# A nanobody against a bacterial NIL domain protein, position by position

A glutamate stood out on this target, a bacterial NIL domain-containing protein: a charged side chain on a strand, set between a valine and a proline. The nanobody met it with CDR2, while CDR3 lay across neighboring strands and CDR1 reached toward the C-terminal tail.

Target sequence: MKSPKEKVCERVYLTFPKDLVKEPIVCWLAKKFDIIFNIRGSTVTSEMGLVAIEIEGERGEVEKALQWLRDKGVLVEPIEKNVIE

Starting nanobody: EVQLVESGGGLVQPGGSLTLSCAASGFTFSSYSMAWYRQAPGKKRELVAYINTVGGALYMDSVKGRFTISRDNAKNSVYLQMNSLRAEDTAVYYCAKVVRRIYDGLIEPDYYWGQGTLVTVSS

The predicted pose of the binder on its target:
């Protein structure tokens, strides 16, 4: 069982449906949660936006941030399952 | 060698249903996002549905509530359940493997395509 106060770094893809690409979700993420993040890459197509992001903070806060993203309709998945071929 | 084989297309009446299947081989299926695209005559290929490695799904607006994408990692397969079909859904449907590389601040997508399966919705 991992402590909610433990510092973690999560690497995830965020997939934004088309109607969310125009919303300032990354700005709100930075304002609402006590986390530090680094955007490692992004792309936007006609159907979706994709952001590769590293999120660092206390485990509990990072988990809240990721769940908040899901509640907004953002798809969240681990990067390592998609990066290497 | 990556192979994607679609099946399940055919002729169906408006309001009908079809299930498309895509059998995948030549890669670690569970590690990749998958998608269904379609292309109607004279139109660009367009995303229909997308499913990530943890089952998160995204749909184009015109098919939301009618189509469901799913995956079965044990069978190396992705599916598209199509209900309440309309004439506008007539197209060749393609299964796609989605590959992404993160490269100096860029995500470079790449797609591997199947041969397609024809869906015709007509009276």
């Amino acid at each position: 069982m991992k402590s909610p106060k433990e510092k973690v770094c999560e690497r995830v893809y965020l997939t934004f449906p088309k109607d969310l690409v125009k919303e300032p979700i990354v700005c709100w993420l930075a304002k609402k949660f006590d986390i530090i993040f680094n955007i490692r890459g992004s792309t936007v197509t006609s159907e979706m936006g994709l952001v590769a992001i590293e999120i660092e903070g206390e485990r509990g806060e990072v988990e809240k941030a990721l769940q908040w993203l899901r509640d907004k309709g953002v798809l969240v998945e681990p990067i390592e399952k998609n990066v290497i071929e | 060698e990556v192979q994607l084989v679609e099946s399940g297309g055919g002729l169906v009446q408006p309001g009908g249903s079809l299930t498309l299947s895509c059998a995948a081989s030549g890669f670690t299926f569970s590690s990749y996002s998958m998608a269904w695209y379609r292309q109607a005559p004279g139109k660009k290929r367009e995303l229909v549905a997308y499913i990530n490695t943890v089952g998160g799904a995204l749909y184009m607006d015109s098919v939301k509530g009618r189509f469901t994408i799913s995956r079965d990692n044990a069978k190396n397969s992705v599916y598209l359940q199509m209900n309440s079909l309309r004439a506008e859904d007539t197209a060749v449907y393609y299964c796609a493997k989605v590959v992404r590389r993160i490269y100096d601040g860029l995500i470079e997508p790449d797609y591997y395509w199947g041969q397609g399966t024809l869906v015709t919705v007509s009276s």

All structures and binding outcomes here were computed, and none was measured. Numbering is sequential along each chain and follows no antibody scheme. Each mutant was compared with the baseline, meaning the best design up to that point.

## CDR2 and the strand carrying E77

The first replacement was T53D, at a CDR2 threonine that made a backbone hydrogen bond with target E77. The mutant ranked lower and was dropped. It could not be placed reliably on the target, so its contacts were unknown, but repulsion between the new carboxylate and E77 was a reasonable guess.

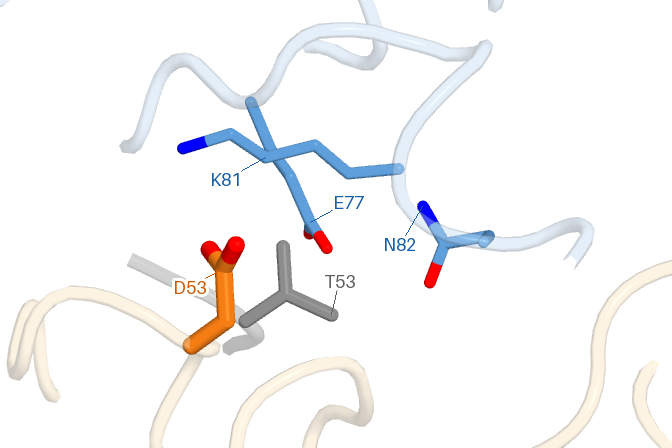
T53D near target E77, K81 and N82, with the old side chain in gray, the new one in orange and target residues in blue. Only one of the repeated predictions is pictured each time, with dashes for its possible hydrogen bonds; some don't hold up in repeat predictions, and the text doesn't count them.

S31T and Y50R were tried together. Binder S31 only grazed target K81 and N82, whereas Y50 rested against target M48 and hydrogen-bonded to E77. Predicted binding was weaker. No dependable complex emerged to show which replacement was responsible, and the starting design remained the baseline.

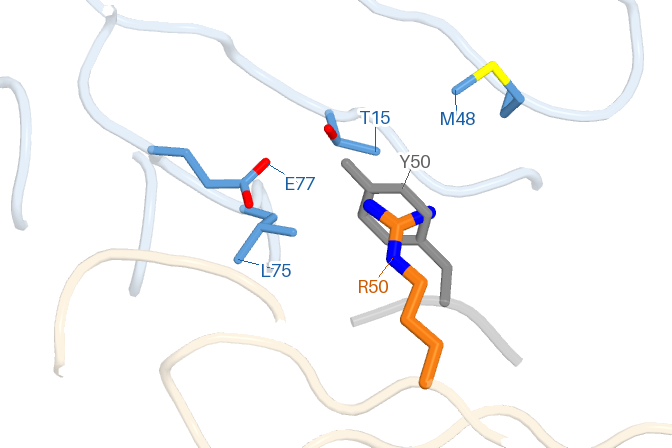
Y50R with target T15, M48, L75 and E77.

## Around the three CDRs

I102L altered a CDR3 residue nestled among target Y13, R40, A52 and I79. The calculation disfavored it, and the binding mode became uncertain. Leucine has the same volume as isoleucine but branches farther from the backbone, so shape may have mattered here beyond hydrophobicity.

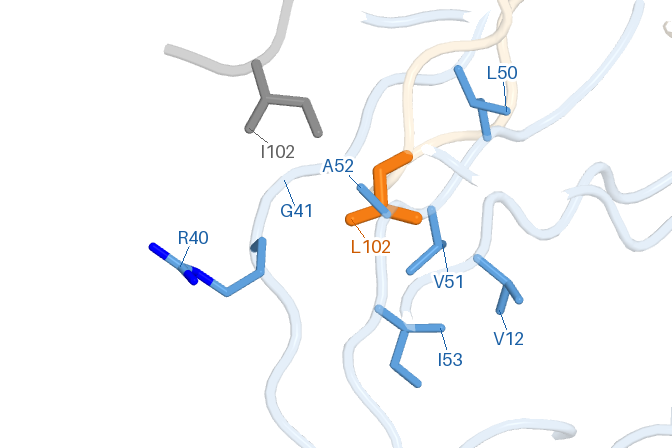
I102L laid onto the earlier design's pose, with target R40, G41, L50 and A52 among the residues drawn.

In CDR1, S31R put a long, positive side chain where serine had brushed target K81 and N82. The ranking hardly moved, and serine stayed. The arginine made only glancing contact with target E80 and N82, which suggested a rim position with room to spare.

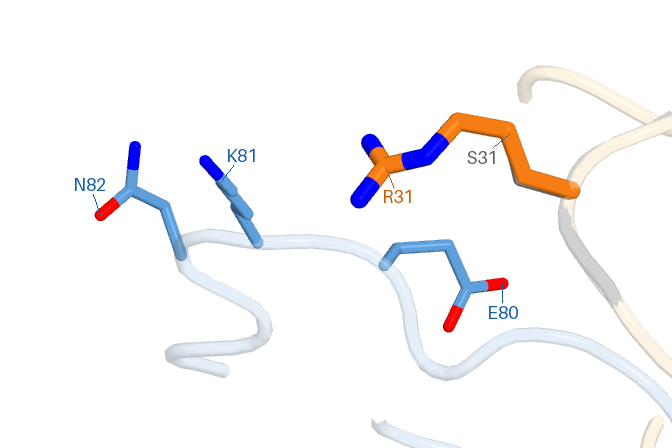
S31R beside target E80, K81 and N82.

N52H replaced the CDR2 asparagine that lay against target E77. The result was a predicted loss, with no trustworthy pose to inspect. A ring may have been too bulky for the space that the small amide occupied.

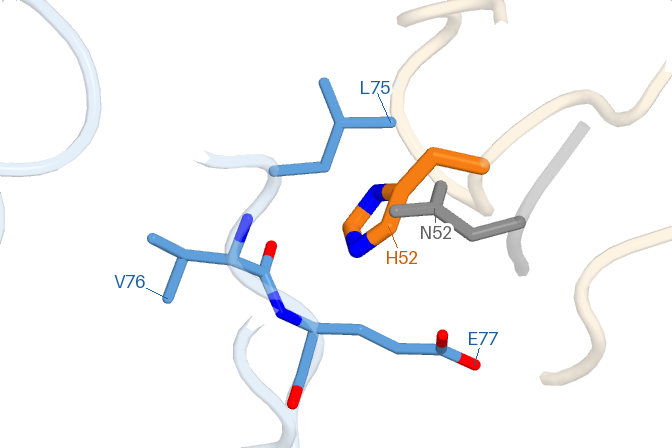
N52H with target L75, V76 and E77.

## CDR3 along the strand from R40 to T45

L106H changed a CDR3 leucine that skimmed target R40, G41 and S42. This mutant ranked higher and became the baseline. Histidine touched the same residues just as lightly, so the contacts did not explain the gain. A more polar side chain may simply have suited these polar surroundings.

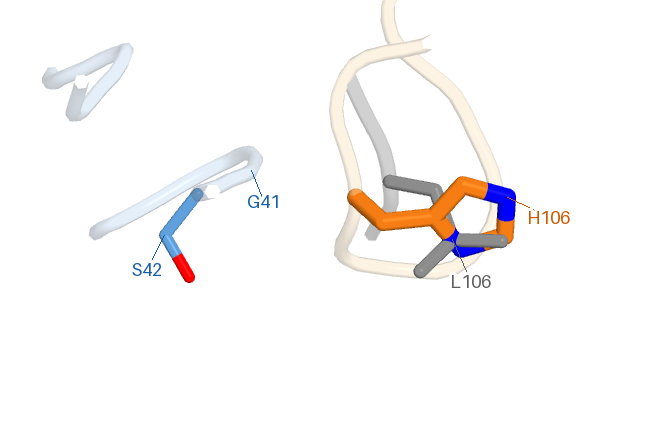
L106H next to target G41 and S42.

Farther along CDR3, P109L replaced a proline that had no consistent contact with the target. The modelled interface improved greatly, and L109 was carried forward with H106. The leucine settled against target T43, and binder R100 gained a salt bridge to target E77. Threonine's methyl group offers leucine a small nonpolar surface, and removing proline's backbone constraint may also have let the loop sit better.

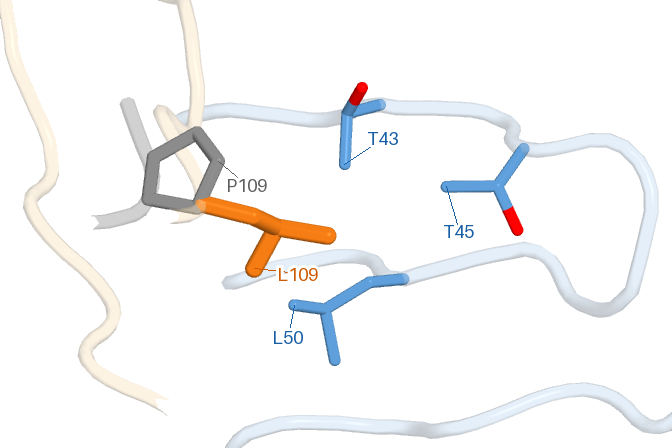
P109L with target T43, T45 and L50.

## The patch around M48 and L75

L58W enlarged a CDR2 residue that, in the new baseline, sat against target M48 and L75. Predicted binding weakened, so leucine was retained. The tryptophan contacted target E47 and M48 but no longer L75, while binder V54 picked up target P78. The broad, rigid ring probably fitted this hydrophobic patch less well than leucine did.

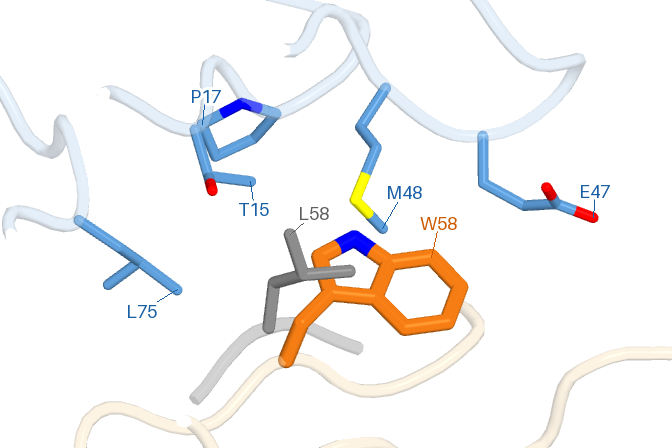
L58W among target T15, P17, E47, M48 and L75.

Y50F and L58R came as a pair, with binder Y50 now touching target M48, and L58 touching M48 and L75. The mutant ranked far lower. F50 kept the M48 contact, while R58 lay along target P17 and L75 and hydrogen-bonded to the backbone of G73. A charge on a nonpolar patch seemed the likelier problem, although neither replacement was tested alone. The new hydrogen bond evidently did not cover the cost.

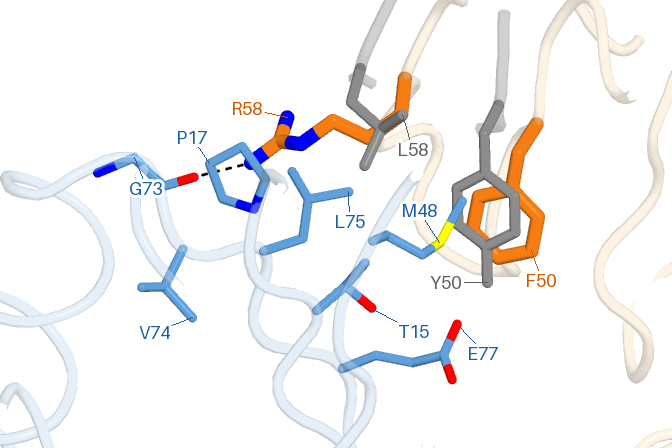
L58R and Y50F near target P17, M48, G73, L75 and E77.

## Side chains bordering the interface

Y103I exchanged a CDR3 tyrosine that made no lasting contact with the target. The calculation was indifferent, and the baseline stood. Isoleucine found no partner either, as expected for a position facing away from the site. Binder L58 lost its contact with target M48 at no apparent cost.

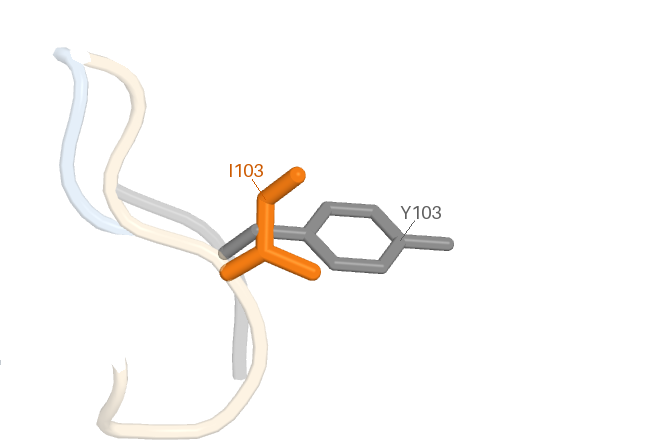
Y103I, with no target residue close enough to be drawn.

S33N lengthened a CDR1 serine that was in slight contact with target E77. The modelled interface deteriorated. Asparagine did form a hydrogen bond to E77, but binder T53 lost its backbone hydrogen bond to that glutamate, and binder V54 lost its packing there. The new bond appeared to have come at the expense of a better arrangement in CDR2, a good reason to check the neighbors whenever a contact is gained.

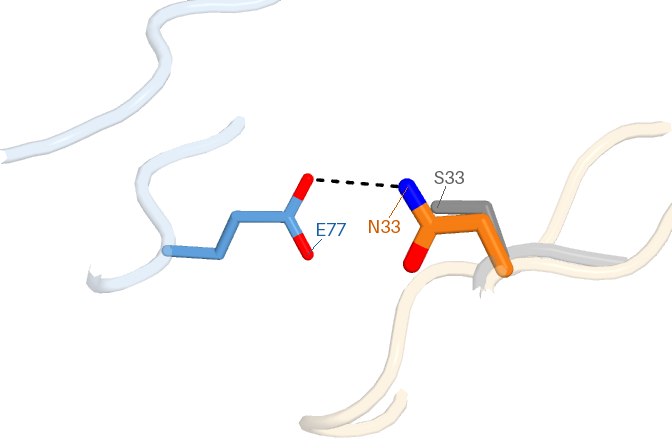
S33N beside target E77.

Y50A removed the aromatic ring that leaned on target M48. Predicted binding was about the same, and the replacement was not adopted. Alanine had no stable contact with the target, which implied that the tyrosine's packing contributed little in this baseline.

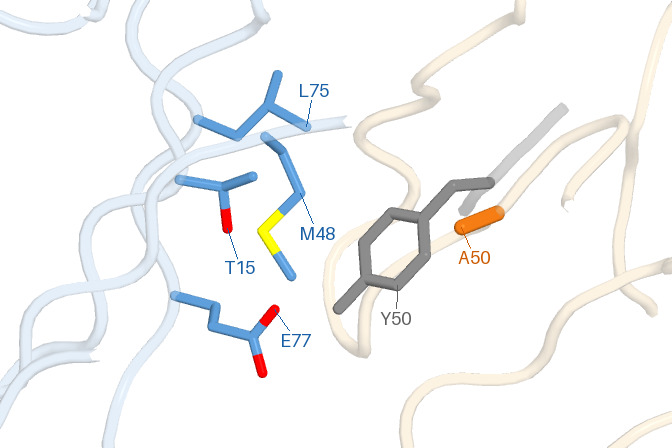
Y50A with target T15, M48, L75 and E77.

## CDR3 over Y13 and A52

R100P and I102M were introduced together. Binder R100 had lain against target Y13 and L50 and formed the salt bridge to E77, while I102 touched target Y13, R40, A52, I79, V83 and I84. The pair gave a predicted gain, and both joined the baseline.

P100 kept only Y13, and M102 kept R40 and A52. Elsewhere, binder Y32 gained packing and a hydrogen bond to the backbone at target V83, and binder Y50 reached target L75, while binder I107 lost target Y13, V51 and A52. With CDR3 touching less of the target, the contacts offered no simple explanation. Proline may have stiffened the loop in a useful shape, or flexible methionine may have eased the fit, but the credit could not be divided.

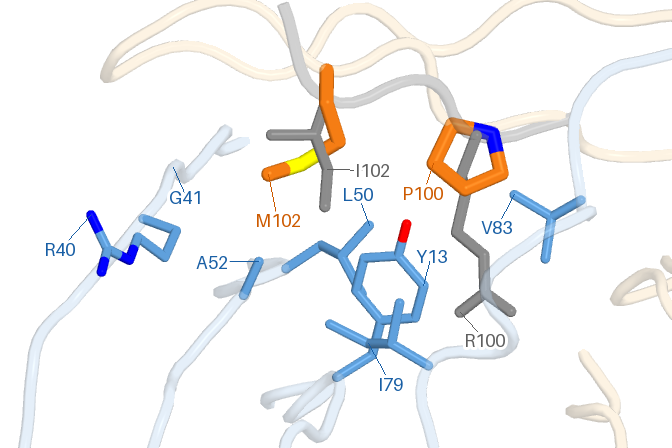
R100P and I102M near target Y13, R40, L50, A52, I79 and V83.

## The acidic residues E77 and E80

S31R was tried again on this baseline, where the serine hydrogen-bonded to target E80. The mutant ranked about level and was not kept. Arginine formed a salt bridge with E80, but at an exposed edge, competition from water and the cost of ordering a long side chain may have cancelled the attraction.

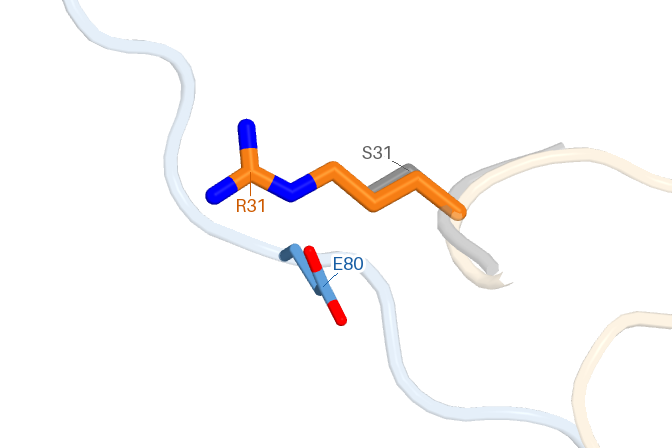
S31R with target E80.

N52H also returned, with the asparagine still resting on target E77. The predicted loss was large, and once more the complex could not be modelled with confidence. Losses in two backgrounds strengthened the inference that histidine fitted poorly beside E77.

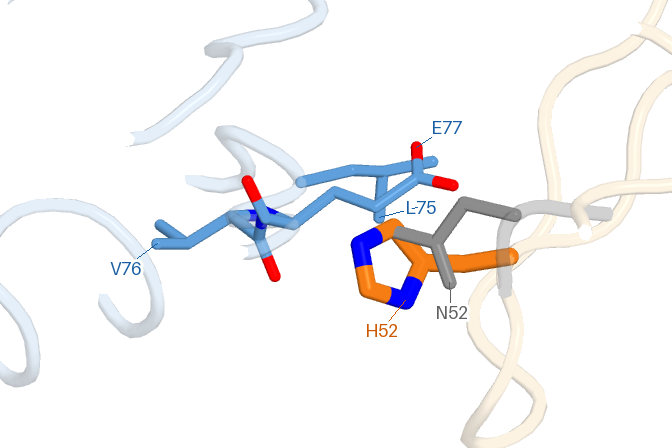
N52H alongside target L75, V76 and E77.

S33T added a methyl group to the serine at the fringe of target E77. It was disfavored by the calculation. Threonine touched E77 just as faintly, but binder Y32 lost its hydrogen bond to the target V83 backbone and binder L58 lost target L75, while binder Y50 gained target T15. As with asparagine, extra bulk at this position seemed to disturb contacts elsewhere.

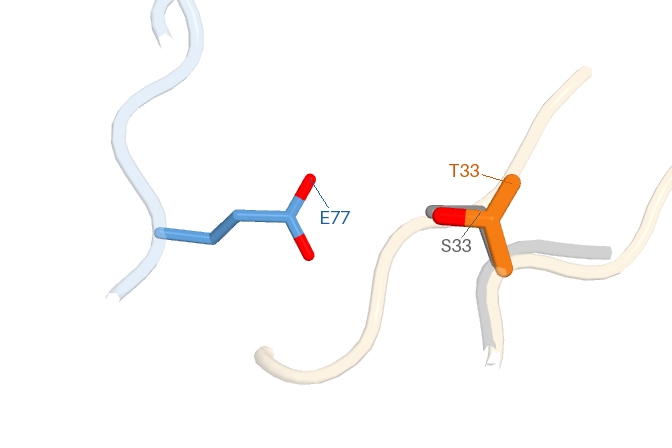
S33T next to target E77.

## CDR1 and the C-terminal tail

Y32F removed the hydroxyl from a tyrosine that lay against target V83 and E85 and hydrogen-bonded to their backbones. Predicted binding was essentially unchanged, and tyrosine stayed. Phenylalanine held no persistent contact with the target, so these interactions were probably worth little, perhaps because a chain end tends to be mobile.

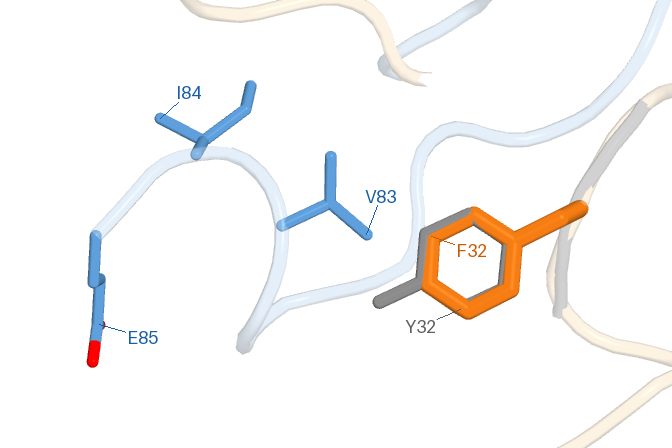
Y32F with target V83, I84 and E85.

Y32L was combined with P100V, changing both that tyrosine on the tail and the CDR3 proline against target Y13. The modelled interface deteriorated sharply, and neither was kept. L32 scarcely reached target V83, while V100 contacted target Y13 and L50. Since Y32F had shed the tail contacts harmlessly, losing proline's constraint was a plausible cause. However, Y32F had preserved an aromatic ring that might support CDR1 itself, so either replacement could have been responsible.

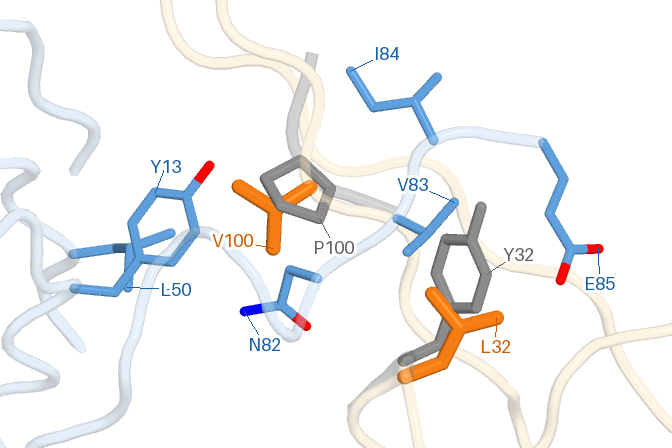
P100V and Y32L near target Y13, L50, V83, I84 and E85.

## The whole interface

The best design carried R100P, I102M, L106H and P109L. It ranked far higher than the start, and its interface was predicted with confidence.

Final nanobody: EVQLVESGGGLVQPGGSLTLSCAASGFTFSSYSMAWYRQAPGKKRELVAYINTVGGALYMDSVKGRFTISRDNAKNSVYLQMNSLRAEDTAVYYCAKVVPRMYDGHIELDYYWGQGTLVTVSS

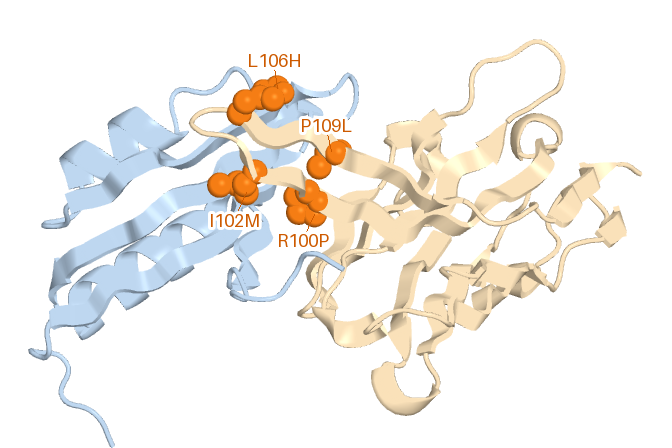
The final complex, with the target in pale blue, the binder in pale orange and the side chains that differ from the start as orange spheres.

Around target E77, the predictions favored compact, neutral polar residues on the binder: S33, N52 and T53, with V54 packing alongside. Every replacement tried at 33, 52 or 53 added bulk or negative charge, and every one ranked lower. On the nearby patch of target P17 and L75, leucine was favored at binder position 58.

Across the target's strands, the predictions favored a largely nonpolar CDR3 face. Binder L109 against target T43 gave the largest predicted gain from a single replacement. Binder P100 on target Y13 and M102 on target R40 and A52 were favored as a pair, and histidine was preferred to leucine at the lightly engaged position 106. Binder I107 covered target G41, S42, T43 and L50 and made a backbone-to-backbone hydrogen bond with S42, though it was never varied.

The calculation was largely indifferent to S31R, Y32F, Y50A and Y103I, even where contacts appeared or vanished. By these predictions, the things to avoid were crowding target E77 or placing an acid beside it, tryptophan at binder position 58, leucine at 102, and the pairs that put arginine at 50 or 58 or removed Y32 and P100 together.